# Reading a lysine-rich face: antibody edits against a bacterial dehydratase

How does an antibody hold a surface crowded with lysines? Their long, flexible side chains carry positive charge at the tip but a greasy stem below, so a binder can pair acids with the tips, lay flat side chains along the stems, or do both. This site also offers a few acidic residues, some small alanines and an exposed tryptophan, so charge and shape both matter.

The target is 4a-hydroxytetrahydrobiopterin dehydratase from Bacteroidota, possibly one domain of it. The binder is an antibody Fv, with a heavy chain (HC) and a light chain (LC). Every structure and every binding outcome below is computed; nothing here has been measured.

Target sequence: MWSETNNKLERTFEFKDFKESIAFIQLVAFAAEKMDHHPEIYNLYNKVELKLCTHSAGDTITAKDKKLAAEIDVIYDGHFNNGK

Starting binder sequence: VH: QVQLLESGGKLVKPGGSLRLSCAASGFKVSKYVLIWIRQAPGKGLEWISYIYPGRGLKIYADSLMGRFTISRDNAKNSLYLQMNSLRTEDTAVYYCARNAFEFSSSFGFNLAIGHWGQGTLVTVSS VL: DIVMTQSPLSLPVTPGEPASISCRSSQSLLDSDGYAFLEWYLQKPGQSPQLLIYLESNRFSGVPDRFSGSGSGTDFTLKISRVEAEDAGVYYCMQSLFLRSTFGGGTKVEIK

Computed backbone of the complex, before any changes:
């Protein structure tokens, strides 16, 4: 679940293994490029941490962050959250 | 025809709990950002919560102080608001609403409130 | 929170005359793509609110073309070119750019 931390939307996703975490990152990258709005991405093995904010609005959370966060959730649930 | 029908508003004592329901028709709740808005008697509009498609990006007004929970049931095509620790300040007409645009559409980033229910009155009084 | 300030609080109008309502935000509502995240709503007496304008200047479906919106990032105007009796009610602006949306205090339009 996304949390509001230090003026960002943050969520950590967990995967079966490293290759699934990388596949997820690539799908997120396509969604981000389509919106021209990009997350901070941190990956360690099977964990991916994403942080979203809008620098042009003074480093805060905007409609673009909320839209991208919800799209990322759809990607995760549709491709990677087997049985949740 | 898009419709949103709220129910569950009633008189509740301070400290009580109440669950509001919103039955949607003419669209799938799973495809839209859904919204609760309230209006205290004789006062203006106050946005209180958004729920996004998927596993639940949920956003609340700070004034709620964590006492309310928005939820959605896609199978029943319904939206809910669980209200706990109610205060006299929570007395209002509560509106269920839908975003003007489908989430996946080109304007799905915009959060204009396109369709409103008729509202249900919640009164919190001793 | 972003503060939205409307003026005037009350606006008596003669049918057929123009009306203008102002809304000011405490911060710019422009995003990097040039959209201004400002909406206008009308609540007619005894009714639920209805959307009039989205993204500053776009009329929502079914809204008559006598309604128009404009703005400058922090200062926004809703104009009604020729007021009709059914336009009476309370008009609200709302910002939808930031994490939490906020409404203005409302402008009551009354038909004289």
């Amino acid at each position: 679940m996304w949390s509001e931390t230090n003026n960002k939307l943050e969520r950590t996703f967990e995967f079966k293994d490293f290759k699934e975490s990388i596949a997820f990152i690539q799908l997120v990258a396509f969604a981000a490029e389509k919106m021209d709005h990009h997350p901070e991405i941190y990956n360690l093995y099977n964990k991916v941490e994403l942080k979203l904010c809008t620098h042009s609005a003074g480093d805060t959370i905007t409609a673009k962050d909320k839209k991208l966060a919800a799209e990322i959730d759809v990607i995760y649930d549709g491709h990677f959250n087997n049985g949740k | 025809q898009v419709q949103l029908l709220e129910s569950g508003g009633k008189l509740v004592k301070p400290g009580g709990s109440l669950r509001l329901s919103c039955a949607a028709s003419g669209f799938k709740v799973s495809k839209y950002v859904l919204i609760w808005i309230r209006q205290a008697p004789g006062k203006g509009l106050e946005w209180i919560s958004y729920i996004y498609p998927g596993r639940g990006l949920k956003i609340y007004a700070d004034s709620l102080m964590g006492r309310f929970t928005i939820s959605r049931d896609n199978a029943k095509n319904s939206l809910y608001l669980q209200m706990n620790s109610l205060r006299t300040e929570d007395t209002a007409v509560y509106y269920c609403a839908r975003n003007a645009f489908e989430f996946s559409s080109s304007f799905g980033f915009n959060l204009a409130i396109g369709h409103w229910g008729q509202g249900t009155l919640v009164t919190v009084s001793s | 929170d972003i503060v939205m300030t409307q003026s005037p609080l009350s606006l008596p109008v003669t049918p057929g005359e123009p009306a203008s309502i102002s809304c000011r935000s405490s911060q710019s509502l422009l995003d990097s793509d040039g959209y201004a995240f400002l909406e206008w709503y009308l609540q007619k007496p005894g009714q639920s609110p209805q959307l009039l304008i989205y993204l500053e200047s776009n009329r929502f479906s079914g809204v008559p073309d006598r309604f128009s919106g404009s703005g400058s990032g922090t200062d926004f105007t809703l104009k009604i070119s020729r007021v009709e009796a059914e336009d009476a009610g309370v008009y609200y602006c709302m910002q939808s750019l930031f994490l939490r949306s906020t409404f203005g205090g409302g402008t009551k339009v009354e038909i004289k």

Residues are numbered sequentially along each chain. In the starting model, HC Tyr52, Leu57 and Ile59 from CDR-H2 and Phe103 and Phe109 from CDR-H3 lie against the target's lysine-bearing helices and nearby strands. HC Arg55 forms a salt bridge with target Asp77. On the light chain, Asp33 pairs with target Lys64, while residues 97 to 100 of CDR-L3 run along target residues Glu4 and Thr60 to Lys66. Each variant is one edit to the incumbent, the best design so far.

## LC Arg100Lys

Real talk, is Arg100Lys in CDR-L3 bad news for binding? Yes, predicted binding suffers, and the incumbent keeps its arginine. Arg100 forms a salt bridge with target Glu4, and Lys100 still forms one. The model also loses a close approach between two like charges, HC Arg55 and target Arg11, which ought to help if anything. Perhaps arginine's broader charged group suits Glu4 better, but the contacts alone don't settle it.

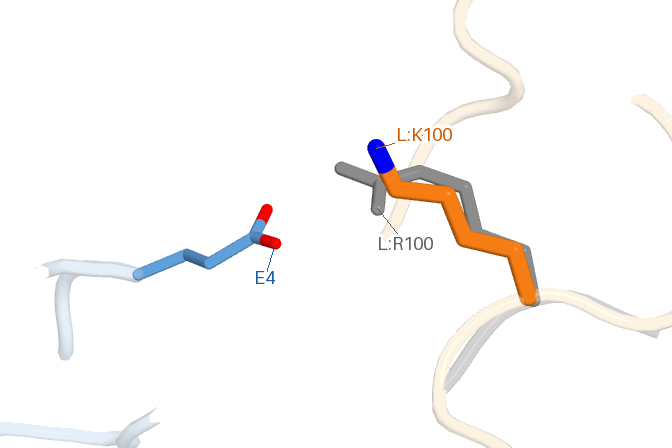
Close-up of LC Arg100Lys with target Glu4; the old side chain is gray, the new one orange and the target's residues blue. Each close-up shows one of several predicted models, with close polar atoms joined by dashes; the text follows the consensus of the predictions, so the two can differ.

## LC Ala36Ser

How would one classify the Ala36Ser variant, in CDR-L1: affinity-enhancing, affinity-reducing or neutral toward the target? Neutral, by prediction, so the incumbent stands. Neither alanine nor serine has a steady contact with the target here. A small polar group that meets nothing across the interface probably has little to offer or to spoil.

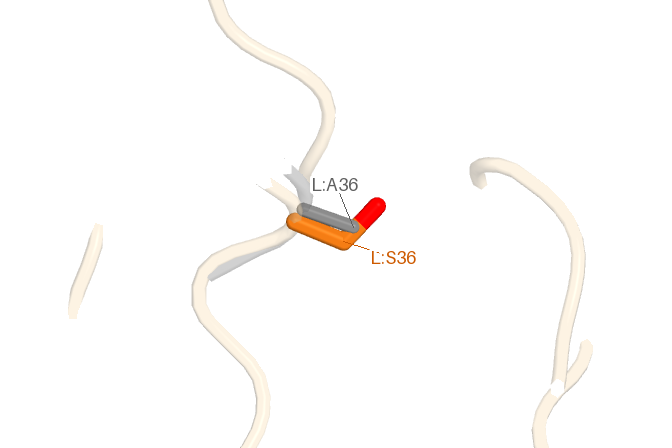
Close-up of LC Ala36Ser, with no target residue close enough to be drawn.

## HC Pro53Trp

Is the Pro53Trp variant, in CDR-H2, worse at binding the target than the incumbent? Yes, it is predicted to be far worse, and proline stays. Pro53 only grazes target Ala70. With tryptophan there, the model no longer settles on a trustworthy arrangement of the complex, so there are no new contacts to read. The likeliest reason is size: a bulky ring system replaces a compact residue at a tight edge of the interface.

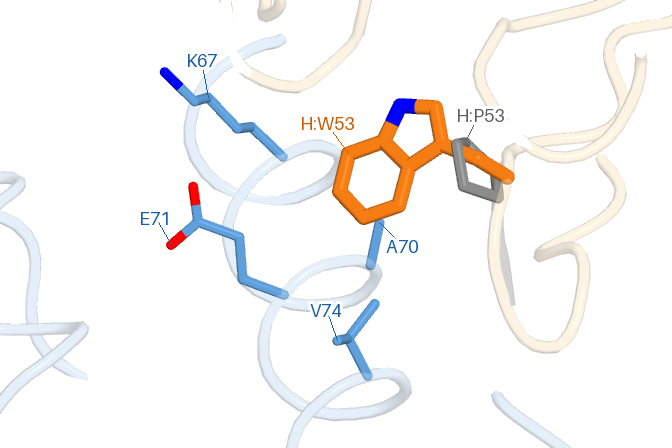
Close-up of HC Pro53Trp with target Lys67, Ala70, Glu71 and Val74.

## HC Leu57Phe

Hypothetically, would Leu57Phe in CDR-H2 make this binder better or worse at holding the target? Worse, the prediction says, and leucine remains. Leu57 sits against target Trp2, Leu9 and the stem of Lys66, and Phe57 touches the same three residues. The contact list therefore doesn't explain the loss. An aromatic ring may simply fit this greasy spot less comfortably than leucine does.

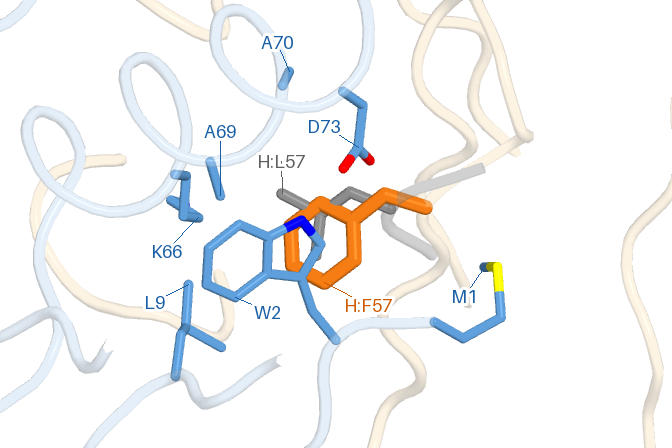
Close-up of HC Leu57Phe with target Met1, Trp2, Leu9, Lys66, Ala69, Ala70 and Asp73.

## HC Leu57Ile

Is Leu57Ile, at the same position, an upgrade over the incumbent? No, it's a steep downgrade by prediction, and leucine holds its place again. Isoleucine is as greasy as leucine and the same size, but it branches closer to the backbone. The model finds no reliable placement for this variant, so its contacts can't be compared. Shape, rather than greasiness alone, seems to matter here.

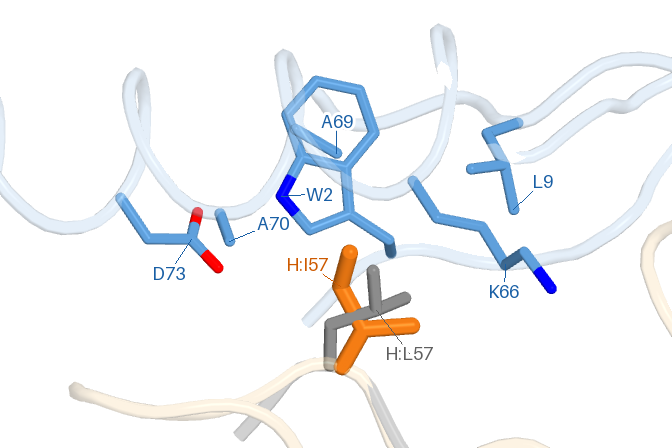
Close-up of HC Leu57Ile with target Trp2, Leu9, Lys66, Ala69, Ala70 and Asp73.

## LC Leu97Tyr

Would the Leu97Tyr variant, in CDR-L3, bind the target weaker than the incumbent, or stronger? Much stronger, most likely, according to the prediction, so Tyr97 is carried forward. Leu97 covers target Thr62, and its backbone hydrogen-bonds to the backbone of target Ala63. Tyr97 keeps both contacts and reaches target Ala57 as well, as a larger aromatic side chain plausibly would.

The heavy chain also shifts in the model. The backbone of HC Gly56 gains hydrogen bonds to target Trp2 and Asp73, and HC Arg55 no longer sits close to target Arg11. How much each change contributes can't be separated.

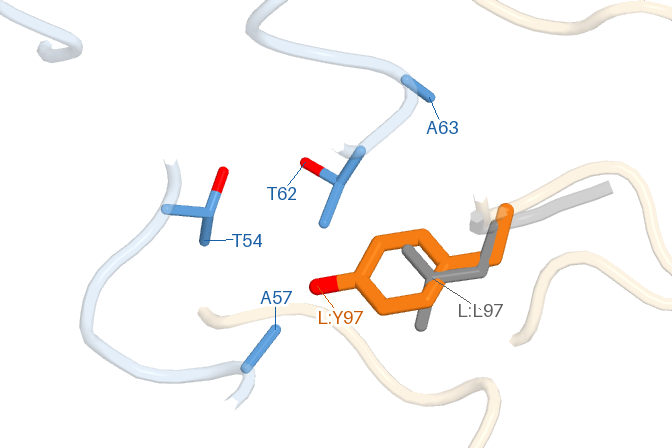
Close-up of LC Leu97Tyr with target Thr54, Ala57, Thr62 and Ala63.

## HC Ser104Phe

Real talk, is Ser104Phe in CDR-H3 bad news for this new incumbent? No, it's neutral news: predicted binding stays about the same, and serine is kept. Ser104 makes only slight contact with target Lys67, whereas Phe104 lies against target Glu71 and Val74. Meanwhile, LC Tyr97 loses its contact with target Ala57. The gain and the loss may roughly cancel.

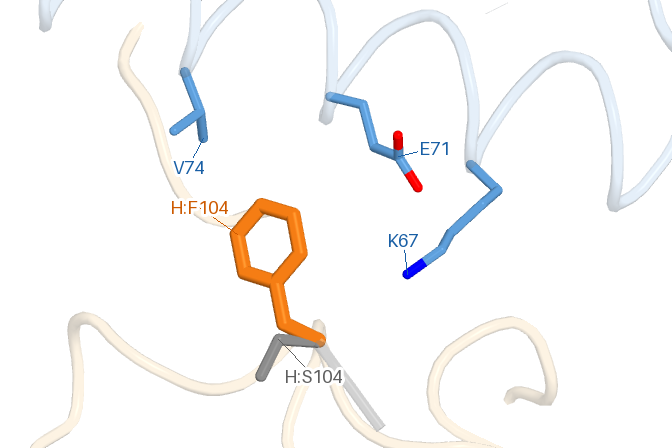
Close-up of HC Ser104Phe with target Lys67, Glu71 and Val74.

## HC Ser104Asp

With aspartate at that position instead, is the Ser104Asp variant affinity-enhancing, affinity-reducing or neutral? Neutral again, as far as the model can tell, so serine stays. An acid near target Lys67 sounds promising, yet Asp104 touches that lysine as lightly as serine did and forms no salt bridge. Opposite charges nearby don't guarantee a working pair.

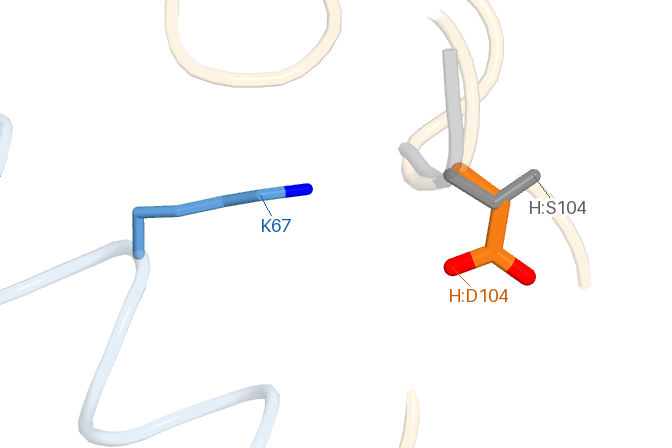
Close-up of HC Ser104Asp with target Lys67.

## LC Ser96Thr

Is the Ser96Thr variant, next door to LC Tyr97, worse at binding the target than the incumbent? No, it is predicted to be better, and Thr96 joins Tyr97 in the incumbent. The contacts give no reason: both serine and threonine make only glancing contact with target Ala63 and Lys66, and nothing else changes. Threonine's extra methyl group might steady the loop, but that is a guess.

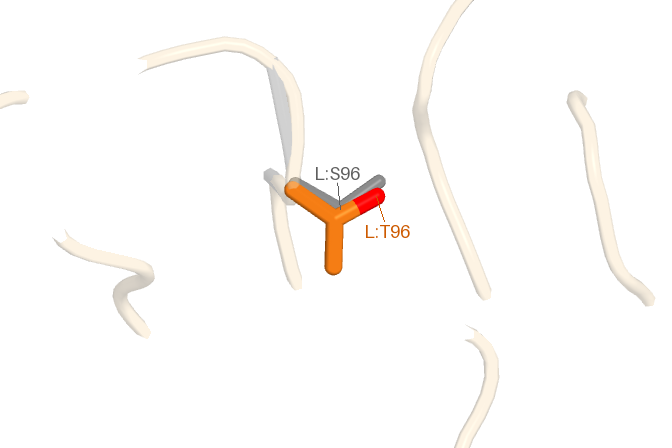
Close-up of LC Ser96Thr, with no target residue close enough to be drawn.

## LC Tyr97Leu

Hypothetically, would Tyr97Leu, which restores the original leucine beside Thr96, make the binder better or worse? Far worse, by prediction, so tyrosine remains. Leu97 still covers target Thr62 and keeps the backbone bond to Ala63, but contact with Ala57 disappears. On the heavy chain, the backbone bond from Arg55 to target Asp77 goes, as does Lys58's contact with target Met1. The smaller, non-aromatic side chain probably gives up useful cover.

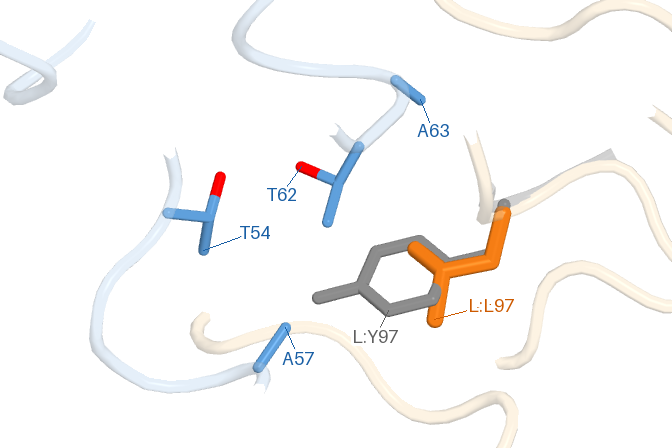
Close-up of LC Tyr97Leu with target Thr54, Ala57, Thr62 and Ala63.

## HC Phe103Leu

Is Phe103Leu in CDR-H3 an upgrade over the incumbent? No, it's a large downgrade in the prediction, and phenylalanine stays. Phe103 spans target Lys67, Ala70 and Glu71, while its backbone hydrogen-bonds to Lys67. Leu103 keeps that bond but rests only on Ala70. HC Arg55 also loses its backbone bond to target Asp77. Leucine is greasy enough, but probably too small to cover all three residues.

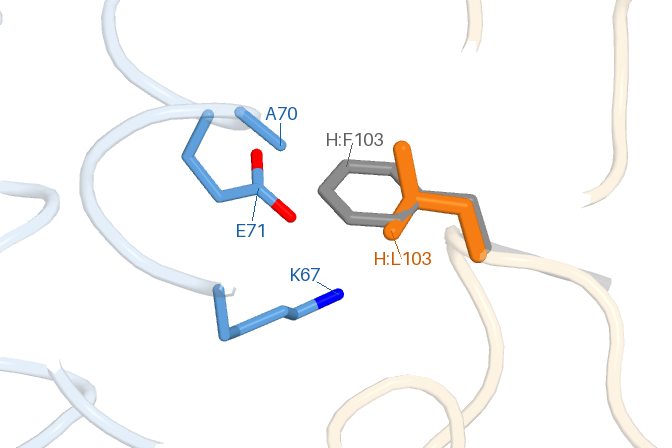
Close-up of HC Phe103Leu with target Lys67, Ala70 and Glu71.

## LC Phe98Trp

Would the Phe98Trp variant, in CDR-L3, bind the target weaker than the incumbent, or stronger? Weaker, most likely, so the prediction leaves Phe98 in place. Phe98 rests on target Thr60, with a backbone hydrogen bond to Lys66. Trp98 keeps both and adds contact with target Ala57 and Thr62. More contact, then, doesn't bring better predicted binding. Those two residues are already covered by LC Tyr97, so the larger side chain may crowd the spot.

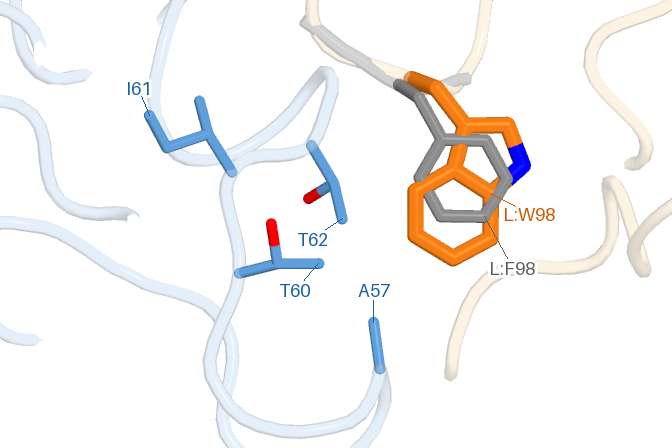
Close-up of LC Phe98Trp with target Ala57, Thr60, Ile61 and Thr62.

## HC Tyr52Ile

Real talk, is Tyr52Ile in CDR-H2 bad news for binding? Yes, predicted binding suffers badly, and tyrosine is retained. Tyr52 lies against target Lys66 and Ala70; Ile52 has no steady contact with the target. The neighbors change too: HC Arg55 loses its backbone bond to target Asp77 and again sits near Arg11, and HC Gly56 loses its bonds to Trp2 and Asp73. LC Phe98 gains contact with Thr62, which evidently doesn't compensate. Isoleucine likely lacks the reach of tyrosine's ring.

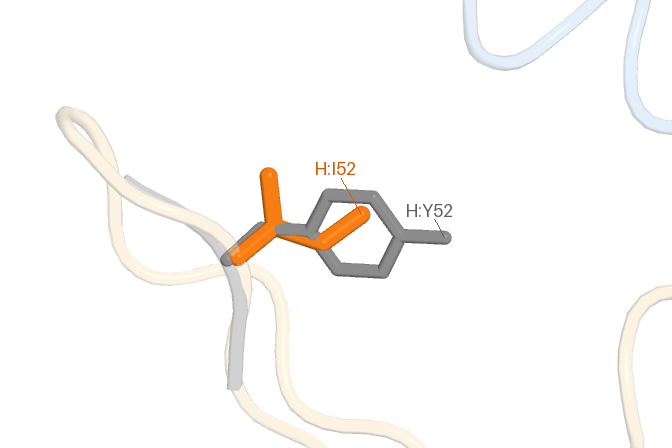
Close-up of HC Tyr52Ile, with the old binder laid onto the new pose and no target residue close enough to be drawn.

## HC Phe103Tyr

Does Phe103Tyr, which keeps the ring and adds a hydroxyl, count as affinity-enhancing, affinity-reducing or neutral? Strongly affinity-reducing, by prediction, so phenylalanine stays. Tyr103 keeps the backbone bond to target Lys67, and its side chain adds a hydrogen bond to that residue's backbone. Yet it rests only on Ala70, having lost Lys67's side of the contact and Glu71. HC Tyr52 also loses Ala70, and backbone bonds from HC Arg55 to Asp77 and HC Gly56 to Trp2 disappear. The added polar group probably disturbs a greasy fit.

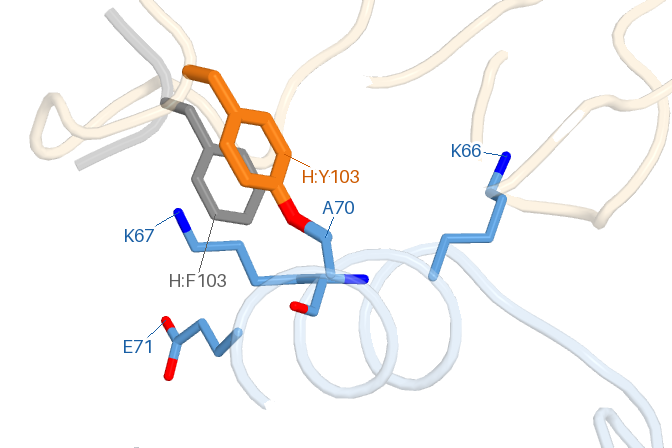
Close-up of HC Phe103Tyr with target Lys66, Lys67, Ala70 and Glu71.

## HC Leu57Thr

Is the Leu57Thr variant worse at binding the target than the incumbent? Yes, it is predicted to be far worse, and leucine stays. Thr57 forms a hydrogen bond with target Asp73 but gives up the contacts with Trp2, Leu9 and Lys66. One polar bond seems a poor exchange for that greasy cover.

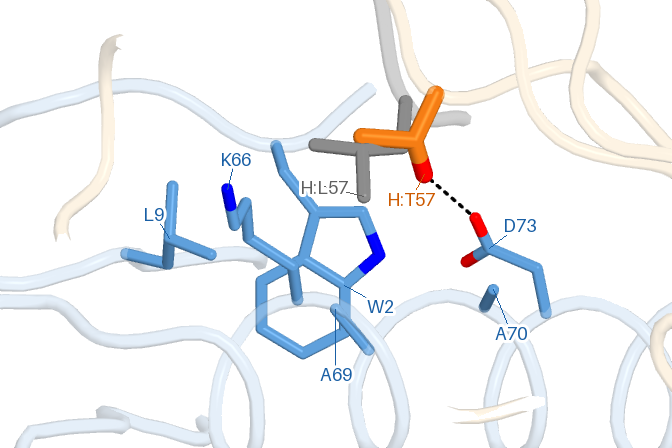
Close-up of HC Leu57Thr with target Trp2, Leu9, Lys66, Ala69, Ala70 and Asp73.

## HC Phe103Asn

Hypothetically, would Phe103Asn make this binder better or worse at binding the target? Far worse, the model predicts, so Phe103 is kept. Asn103 holds on to the backbone bond to target Lys67, but all of the side chain's contacts with Lys67, Ala70 and Glu71 are gone. A small polar side chain presumably can't replace the ring.

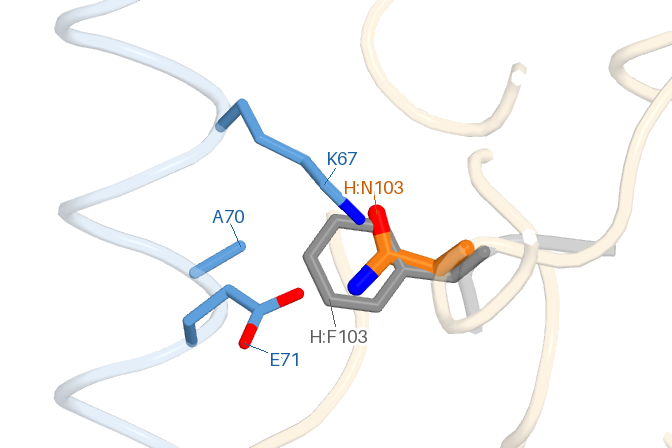
Close-up of HC Phe103Asn with target Lys67, Ala70 and Glu71.

## The design that emerges

Which design leads after all this? It is the start with LC Ser96Thr/Leu97Tyr, predicted to bind far better than the start itself.

Final binder sequence: VH: QVQLLESGGKLVKPGGSLRLSCAASGFKVSKYVLIWIRQAPGKGLEWISYIYPGRGLKIYADSLMGRFTISRDNAKNSLYLQMNSLRTEDTAVYYCARNAFEFSSSFGFNLAIGHWGQGTLVTVSS VL: DIVMTQSPLSLPVTPGEPASISCRSSQSLLDSDGYAFLEWYLQKPGQSPQLLIYLESNRFSGVPDRFSGSGSGTDFTLKISRVEAEDAGVYYCMQTYFLRSTFGGGTKVEIK

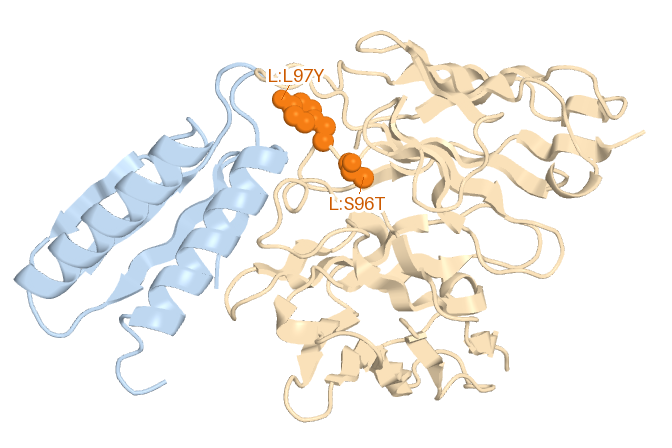
The whole final complex, with the target pale blue, the binder pale orange and the side chains that differ from the start shown as orange spheres.

## What does this target want from a binder?

Above all, the predictions favor well-fitted greasy and aromatic side chains over the lysine stems and alanines. HC Phe103 is the clearest case: leucine, tyrosine and asparagine all keep its backbone bond to target Lys67, yet all lose side-chain contact with Lys67 and Glu71, and all are predicted to be far worse. HC Tyr52 also appears to need its broad ring, though only isoleucine was tried there.

HC position 57 favors leucine specifically. Phenylalanine, isoleucine and threonine all fall short, so neither greasiness nor a polar bond to Asp73 is enough. At LC position 97, tyrosine is strongly favored over leucine, whether serine or threonine sits beside it. Threonine at LC 96 helps in the prediction, for reasons the contacts don't show.

Charge matters at the edges. LC Arg100 is favored over lysine opposite target Glu4, even though both form the salt bridge. HC Arg55 with Asp77 and LC Asp33 with Lys64 look like sensible pairs to keep, but neither was tested directly.

What is best avoided? Tryptophan at HC 53 or LC 98 is predicted to hurt, even where it adds contacts. HC Ser104 and LC Ala36 tolerate the edits tried, so changes there promise little. The predictions favor keeping the fitted core and judging a new side chain by how well it fits, not by how much it touches.